The target is a PqqD family protein from Streptomyces cacaoi: MPVPSTHLYWARCPGGIAVLDPKADRWYQFDGRGAVIWEALAAQGTTDGLAEEFARQDGSDTAAGQQDAITAFITALSDTGLICEAPRRRGGTRRAR

The starting binder is a nanobody, numbered sequentially along its chain: EVQLVESGGGLVQAGGFLRLSCELRGSTLSSNNMAWFRQAPGKEREFVAGMYGGIGLYEFVKGRFTISRDNAKSTVYLQMSSLKPEDTAIYFCARVSSIRELRKVDGVDYWGRGTQVTVSS

Predicted structure:
């Protein structure tokens, strides 16, 4: 599960989350569900349960559409460089390069 | 059928602020990717800020400019503060075909007419 890229600075602000990417000299904000998804990735490393929660808030009959939206959001974050794959932790010896 | 109606431009002194508005008619903000571009005299249009409507993500290239929305009014805003003479330009609202094209002029499928912002010293 991807995590926020380590070079970013971010904080809660009124109405959501603000992010500064100092390498790209770019600023981002998330509101509403985008902020909830971001915090889940940053604090929990997963979005499990969010699609169901969003569906309940909407009175929707399925979580599938919400899961598609979350996936699209994660794809957009990856495309902008705001998240990356978490470093893998594996035991063992690496001999070849 | 989709229409973009801009307002809020004008003349302002350096250090001042303006809020530009862009009303999206014929669709909903949550179904659209919206961007602000600007074009200074003798320059090409350049990306200023964008909104990925389906996901609630906002991007801008300067900390002095922020983008926001009001879904009930179907309106996207560009809040500009600490304005400088180099910010003088025509500011265009745009609808962009996809998230990967948000920063690109060629990705725009609808342009607003533009609103002039003039910053005097």
């Amino acid at each position: 599960m991807p995590v926020p890229s380590t070079h970013l600075y971010w904080a809660r602000c009124p109405g959501g989350i603000a992010v500064l990417d100092p390498k790209a000299d770019r600023w981002y904000q998330f509101d509403g569900r985008g902020a909830v998804i971001w915090e889940a990735l940053a604090a929990q490393g997963t979005t499990d349960g969010l699609a169901e929660e969003f569906a309940r808030q909407d009175g929707s009959d399925t979580a599938a559409g919400q899961q598609d939206a979350i996936t699209a959001f994660i794809t957009a974050l990856s495309d902008t460089g705001l998240i990356c794959e978490a470093p893998r932790r594996r035991g063992g010896t690496r001999r070849a390069r | 059928e989709v229409q973009l109606v801009e307002s809020g431009g004008g003349l302002v002194q350096a250090g001042g602020f303006l809020r530009l508005s862009c009303e999206l008619r014929g669709s909903t903000l949550s179904s659209n990717n919206m961007a602000w571009f600007r074009q200074a005299p003798g320059k090409e249009r350049e990306f200023v800020a964008g909104m990925y409507g389906g996901i609630g993500l906002y991007e801008f290239v300067k900390g002095r400019f922020t983008i926001s929305r009001d879904n009930a009014k179907s309106t996207v805003y560009l809040q500009m503060s600490s304005l400088k003479p180099e910010d003088t330009a025509i500011y265009f609202c745009a609808r962009v075909s996809s998230i990967r094209e948000l920063r690109k002029v060629d990705g725009v499928d609808y342009w607003g007419r533009g609103t002039q912002v003039t910053v005097s010293s």

All structures and binding outcomes here come from computed models of the complex, not from measurement.

What happens when the binder takes valine in place of Tyr58 and phenylalanine in place of Glu59, both in CDR2, plus lysine in place of Ile99 in CDR3? The design comes out behind in the prediction, with no reliable placement. Tyr58 hydrogen-bonded to target Gln29 and Asp31, Glu59 formed a salt bridge with target Arg26, and Ile99 rested on target Ala76. Any of these swaps could be responsible.

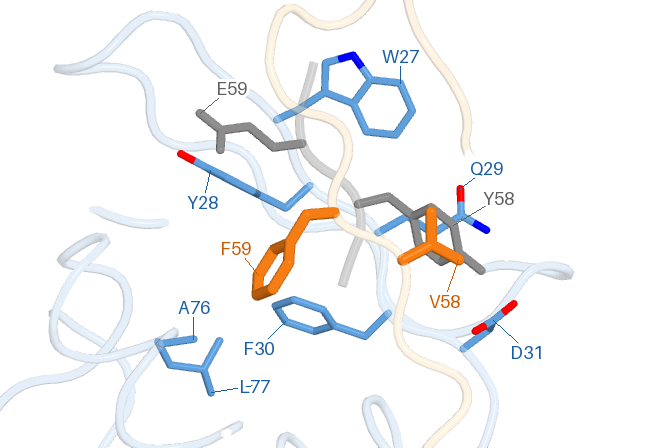
Phe59 and Val58 near target Trp27 to Asp31, with old side chains gray, new ones orange and target residues blue. These views use one predicted model apiece and draw its polar contacts as dashes; the text follows the consensus of the predictions, so the two can differ.

What about just alanine in place of Tyr58? The calculation disfavors it and finds no dependable pose. Alanine could still make the backbone bond to target Gln29, so the loss probably lies in the tyrosine side chain's contacts with target Gln29 and Asp31.

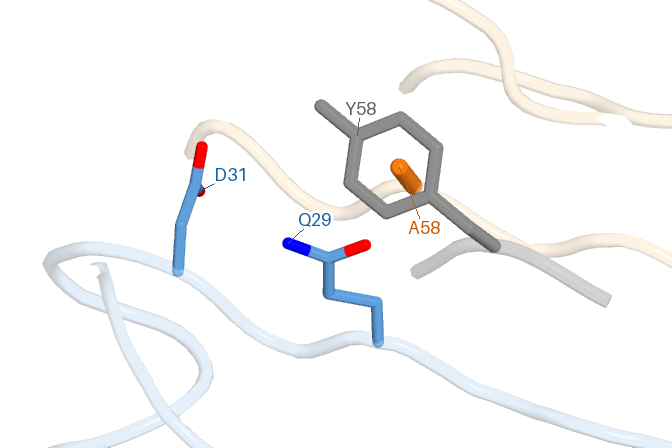
Ala58 with target Gln29 and Asp31.

How does CDR2 fare with leucine in place of Ile55, proline in place of Leu57 and aspartate in place of Glu59? It falls behind in the prediction, its position uncertain. Ile55 lay against target Phe73, and Leu57 against target Tyr28 and Phe30. Proline may distort the backbone, while the shorter aspartate may struggle to reach target Arg26.

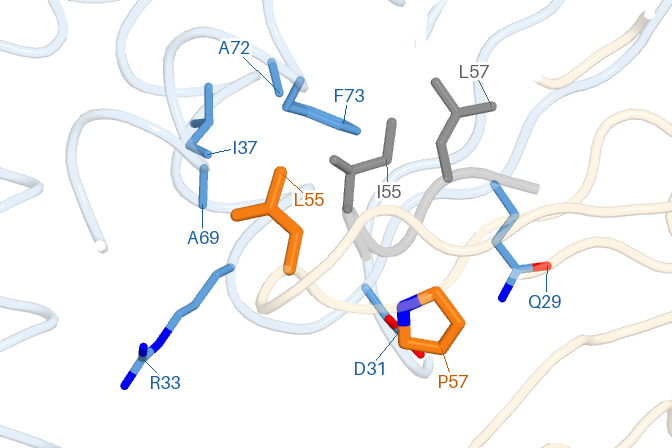
Leu55 and Pro57 with target residues including Ile37 and Phe73.

What follows from lysine in place of both Tyr52 in CDR2 and Arg100 in CDR3? The prediction is about level, and the starting design remains the parent. Neither lysine holds a steady contact. A light touch on target Thr80 disappears, as do the salt bridges from Arg100 to target Asp79 and from Glu59 to target Arg26, suggesting that neither bridge is indispensable.

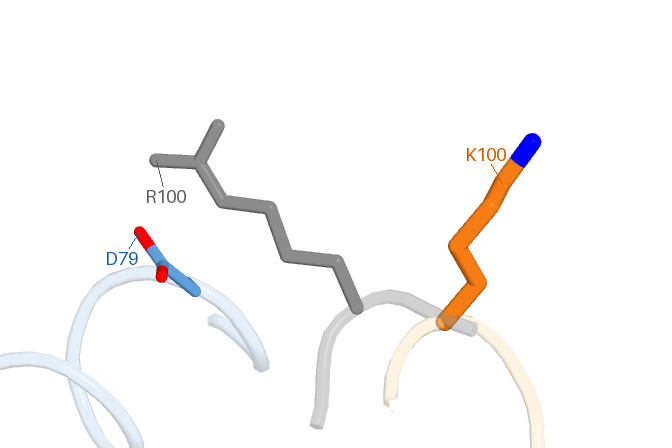
Lys100 with target Asp79.

How do arginine in place of Tyr52, arginine in place of Gly54 and phenylalanine in place of Ile55 perform together? They come out ahead in the prediction and form the new parent. Phe55 adds target Ala72 to the existing Phe73 contact, while Arg52 and Arg54 merely graze target Thr80 and Ala69. Broader hydrophobic coverage of the helix is a plausible cause, though no swap is isolated.

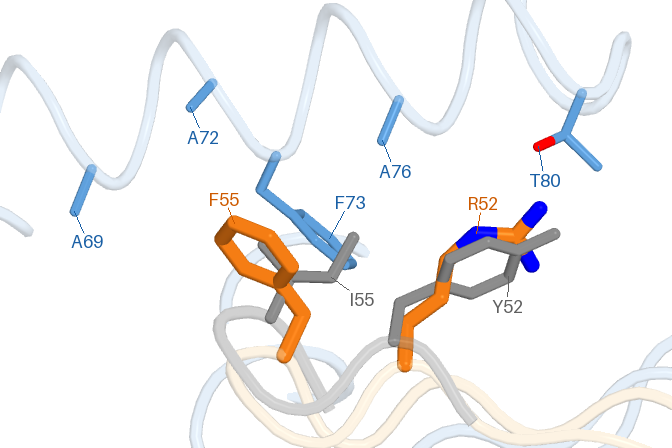
Phe55 and Arg52 with target Ala72, Phe73 and Thr80.

What about histidine in place of Arg52, valine in place of Phe55 and leucine in place of Ile99? The calculation sees little difference, so the parent stays. Valine still reaches target Ala72 and Phe73, histidine loses the faint Thr80 contact, and leucine sits more firmly on target Ala76. Small gains and losses may cancel.

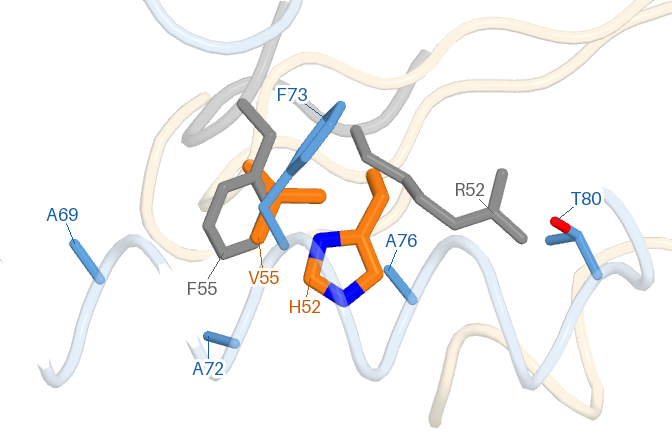
Val55 and His52 with target Ala72, Phe73 and Thr80.

Where do proline in place of Gly53, isoleucine in place of Phe55 and serine in place of Gly56 leave the binder? It lands behind in the prediction, without a trustworthy pose. Gly53 had no steady contact, Phe55 covered target Ala72 and Phe73, and Gly56 made a backbone bond to target Asp31. Replacing two glycines may restrict the loop too much.

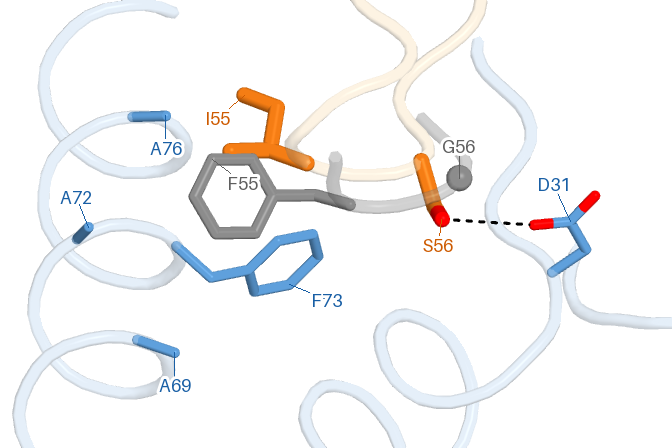
Ile55 and Ser56 with target Asp31, Ala72 and Phe73.

What results from serine in place of Gly56, phenylalanine in place of Tyr58 and tyrosine in place of Glu59? The calculation strongly disfavors the design and cannot place it securely. Phenylalanine lacks the hydroxyl that could bond to target Asp31, and tyrosine lacks the charge that paired with target Arg26. Their separate costs are unknown.

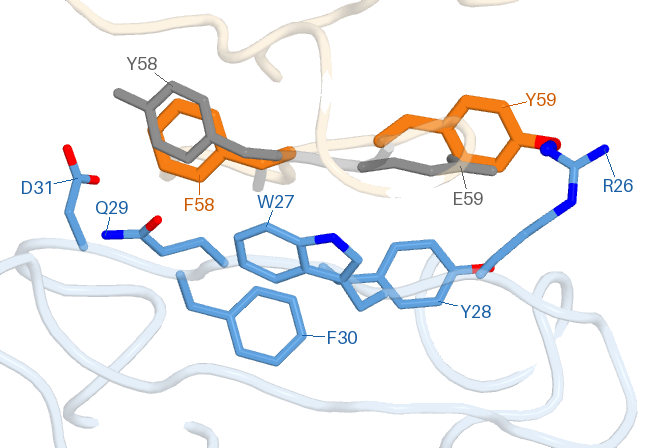
Phe58 and Tyr59 along target Arg26 to Asp31.

How does the loop take leucine in place of Phe55 and glutamine in place of Gly56? This design trails in the prediction, with its docking unresolved. Leucine offers the target helix less surface, and glutamine may crowd the spot where glycine met the backbone of target Asp31.

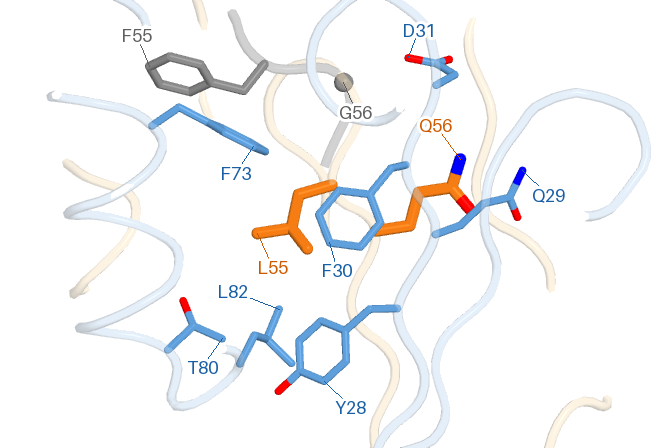
Leu55 and Gln56, overlaid on the parent's pose, with target Phe30, Asp31 and Phe73.

What about threonine in place of Arg52, glutamine in place of Tyr58 and methionine in place of Glu59? The combination is disfavored by the calculation, and no clear pose emerges. Arg52 only brushed target Thr80, so losing the ring beside target Gln29 and the charge beside target Arg26 seems the likelier cause.

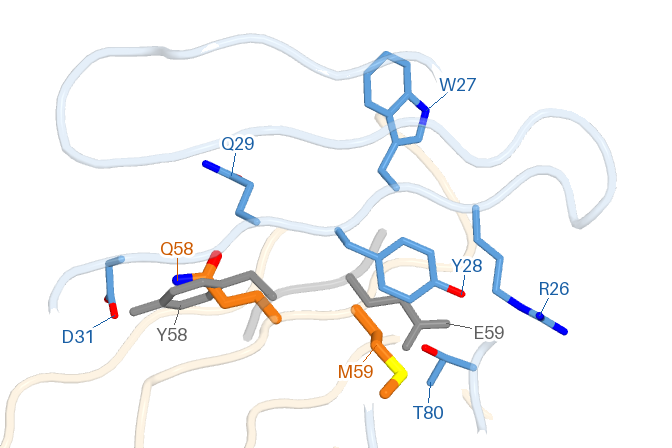
Gln58 and Met59 with target Arg26, Gln29 and Asp31.

What does tryptophan in place of Ile99 do? It comes out ahead in the prediction and is carried forward. Isoleucine hardly reached target Ala76, whereas tryptophan lies across target Ala72, Thr75 and Ala76. These small side chains probably leave room for a broad ring to settle against the helix.

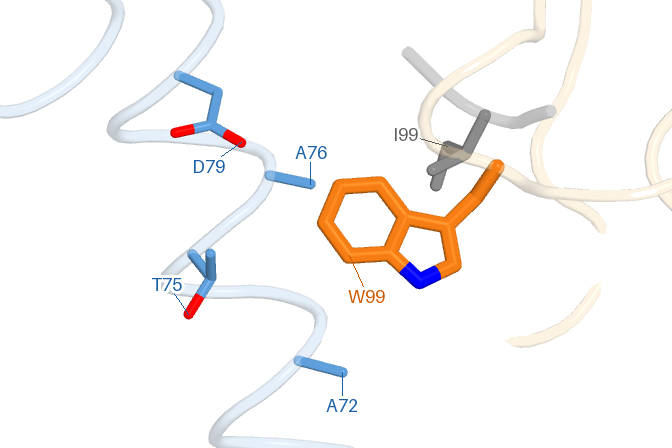
Trp99 with target Ala72, Thr75, Ala76 and Asp79.

What comes of serine in place of Gly56 with proline in place of Val105 in CDR3? The calculation favors the pair, which joins the parent. Serine trades glycine's backbone bond for light contact with target Gln29, Phe30 and Asp31, and position 105 has no steady contact before or after. The contacts do not explain the gain, although proline might steady CDR3. The earlier losses with Ser56 may therefore have come from accompanying swaps.

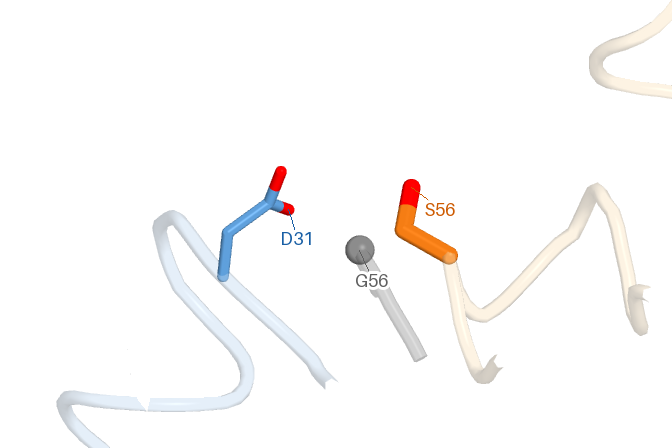
Ser56 with target Asp31.

How does tryptophan in place of Glu59 fare? It comes out far behind in the prediction, with no credible placement. Glutamate lay against target Arg26 and Tyr28 and complemented the arginine's charge. A bulky neutral ring probably suits that site poorly.

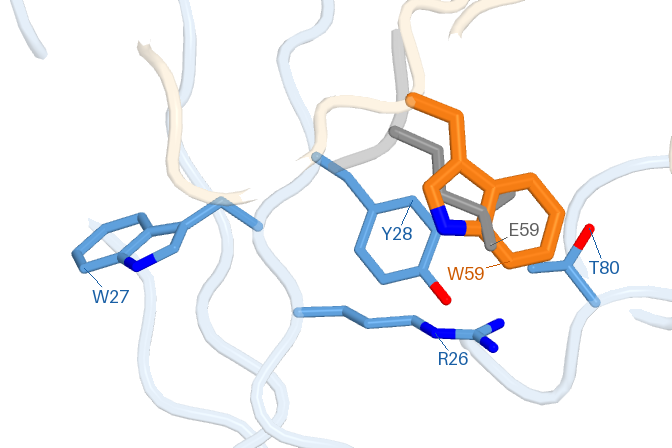
Trp59 with target Arg26, Trp27, Tyr28 and Thr80.

What about isoleucine in place of Arg52? The calculation disfavors it. Arginine's glancing contact with target Thr80 disappears and nothing replaces it, though so small a change hardly explains the result.

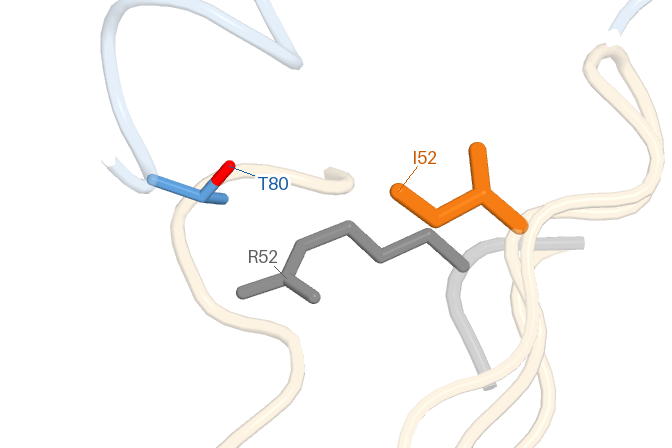
Ile52 with target Thr80.

What happens with tyrosine in place of Arg52, histidine in place of Phe55 and leucine in place of Arg103 in CDR3? The design drops far behind in the prediction and has no settled pose. Histidine brings polarity to where Phe55 covered target Ala72, Phe73 and Ala76. Leucine removes a like charge near target Arg26 but cannot keep Arg103's hydrogen bond to target Tyr28. Either could contribute.

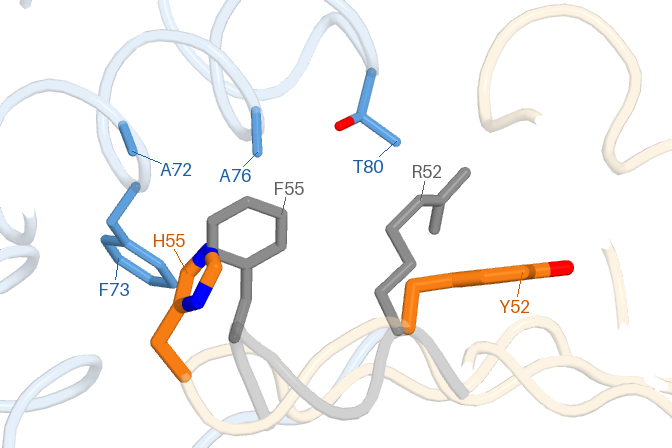
His55 and Tyr52, overlaid on the parent's pose, with target Ala72, Phe73, Ala76 and Thr80.

How does serine in place of Arg52 compare? It is disfavored by the calculation. Serine makes no steady contact. Trp99 gains a hydrogen bond to target Thr80 but leaves Asp79, and Arg103 loses its bond to target Tyr28, so position 52 may influence how CDR3 sits.

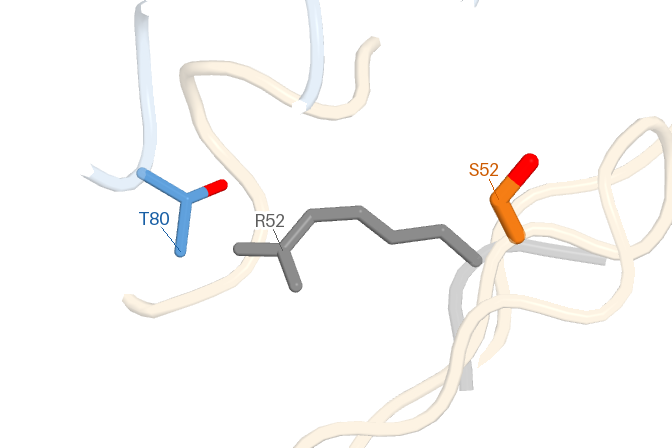
Ser52 with target Thr80.

What follows from phenylalanine in place of Ser56 and leucine in place of Tyr58? The prediction puts the design far behind, with its placement in doubt. A ring may not fit where serine skimmed target Gln29 to Asp31, and leucine lacks the flat face that tyrosine could present to target Gln29.

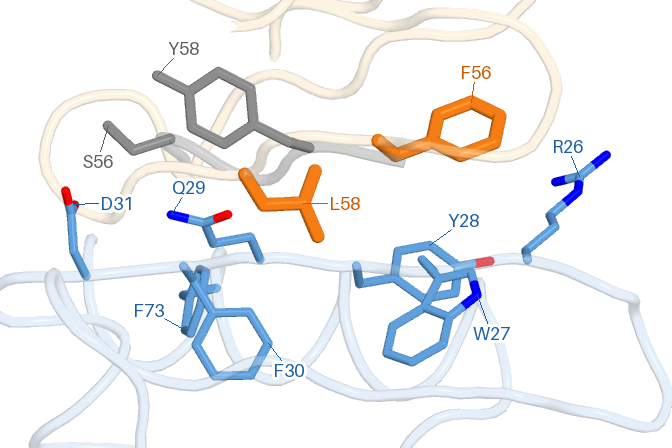
Leu58 and Phe56 with target residues including Gln29, Phe30 and Asp31.

What about methionine in place of Arg52 and asparagine in place of Tyr58? The calculation strongly disfavors them. Methionine reaches target Ala76, while Phe55 shifts from target Ala72 and Ala76 toward Ala69. Asparagine keeps the backbone bond to target Gln29 but loses the packing there, again suggesting that the tyrosine ring matters.

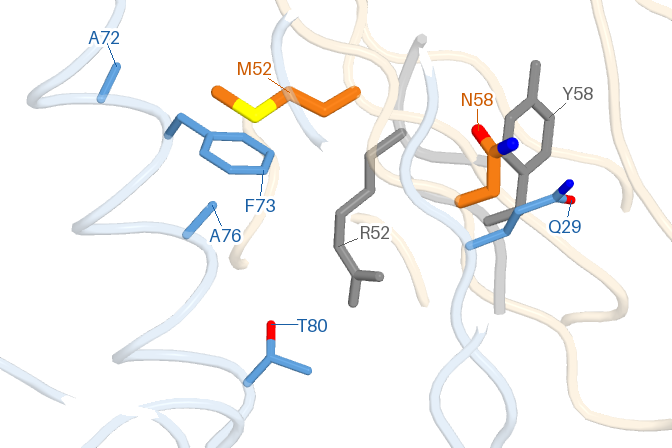
Asn58 and Met52 with target Gln29, Phe73 and Ala76.

How does tyrosine in place of Arg52 fare alongside two CDR3 swaps, isoleucine in place of Leu102 and glutamate in place of Asp106? The design comes out ahead in the prediction and becomes the parent. The restored tyrosine rests against target Phe73 and Ala76. Phe55 moves from target Ala72 and Ala76 toward Arg33, and Arg54 gains a hydrogen bond to target Gln66. Neither CDR3 position makes steady contact, so a better seated CDR2 is a plausible cause, though the swaps cannot be separated.

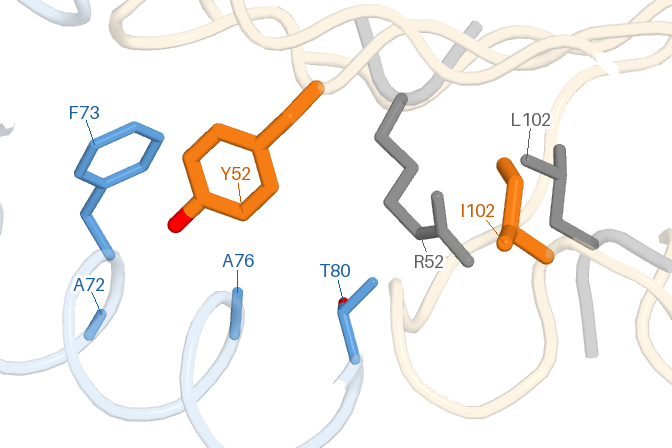
Tyr52 and Ile102 with target Ala72, Phe73, Ala76 and Thr80.

This last design is the best overall, far ahead of the start in the prediction and with a confidently modelled interface. It carries Arg54, Phe55, Ser56, Trp99, Ile102, Pro105 and Glu106, with the original Tyr52 restored: EVQLVESGGGLVQAGGFLRLSCELRGSTLSSNNMAWFRQAPGKEREFVAGMYGRFSLYEFVKGRFTISRDNAKSTVYLQMSSLKPEDTAIYFCARVSSWREIRKPEGVDYWGRGTQVTVSS

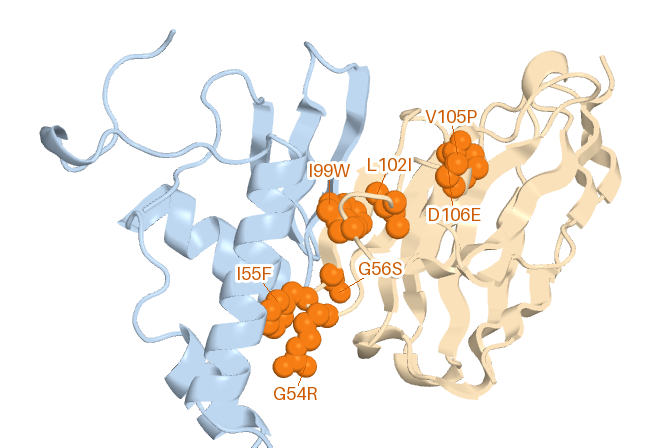
The final complex, with the target pale blue, the binder pale orange and side chains that differ from the start as orange spheres.

The predictions favor a binder that pairs with the target's strand and covers the neighboring helices. Along the strand, binder Ser56, Tyr58 and framework Phe60 make backbone bonds to target Asp31, Gln29 and Trp27. Position 56 favors a small residue, 58 tyrosine, and 59 glutamate opposite target Arg26.

The helices suit hydrophobic and aromatic side chains. Binder Phe55 nestles among target Arg33, Ile37, Phe54, Ala69, Ile70 and Phe73, while binder Leu57 and Tyr52 also meet Phe73. Binder Trp99 covers target Ala76 and hydrogen-bonds to Thr80. At the edges, binder Arg54 and Arg100 pair with target Asp61 and Asp79.

The calculations argue against replacing binder Tyr58, putting tryptophan at 59, or using serine or isoleucine at 52. Large residues at 56, histidine at 55 and prolines within CDR2 also look risky, though they were seen only alongside other swaps.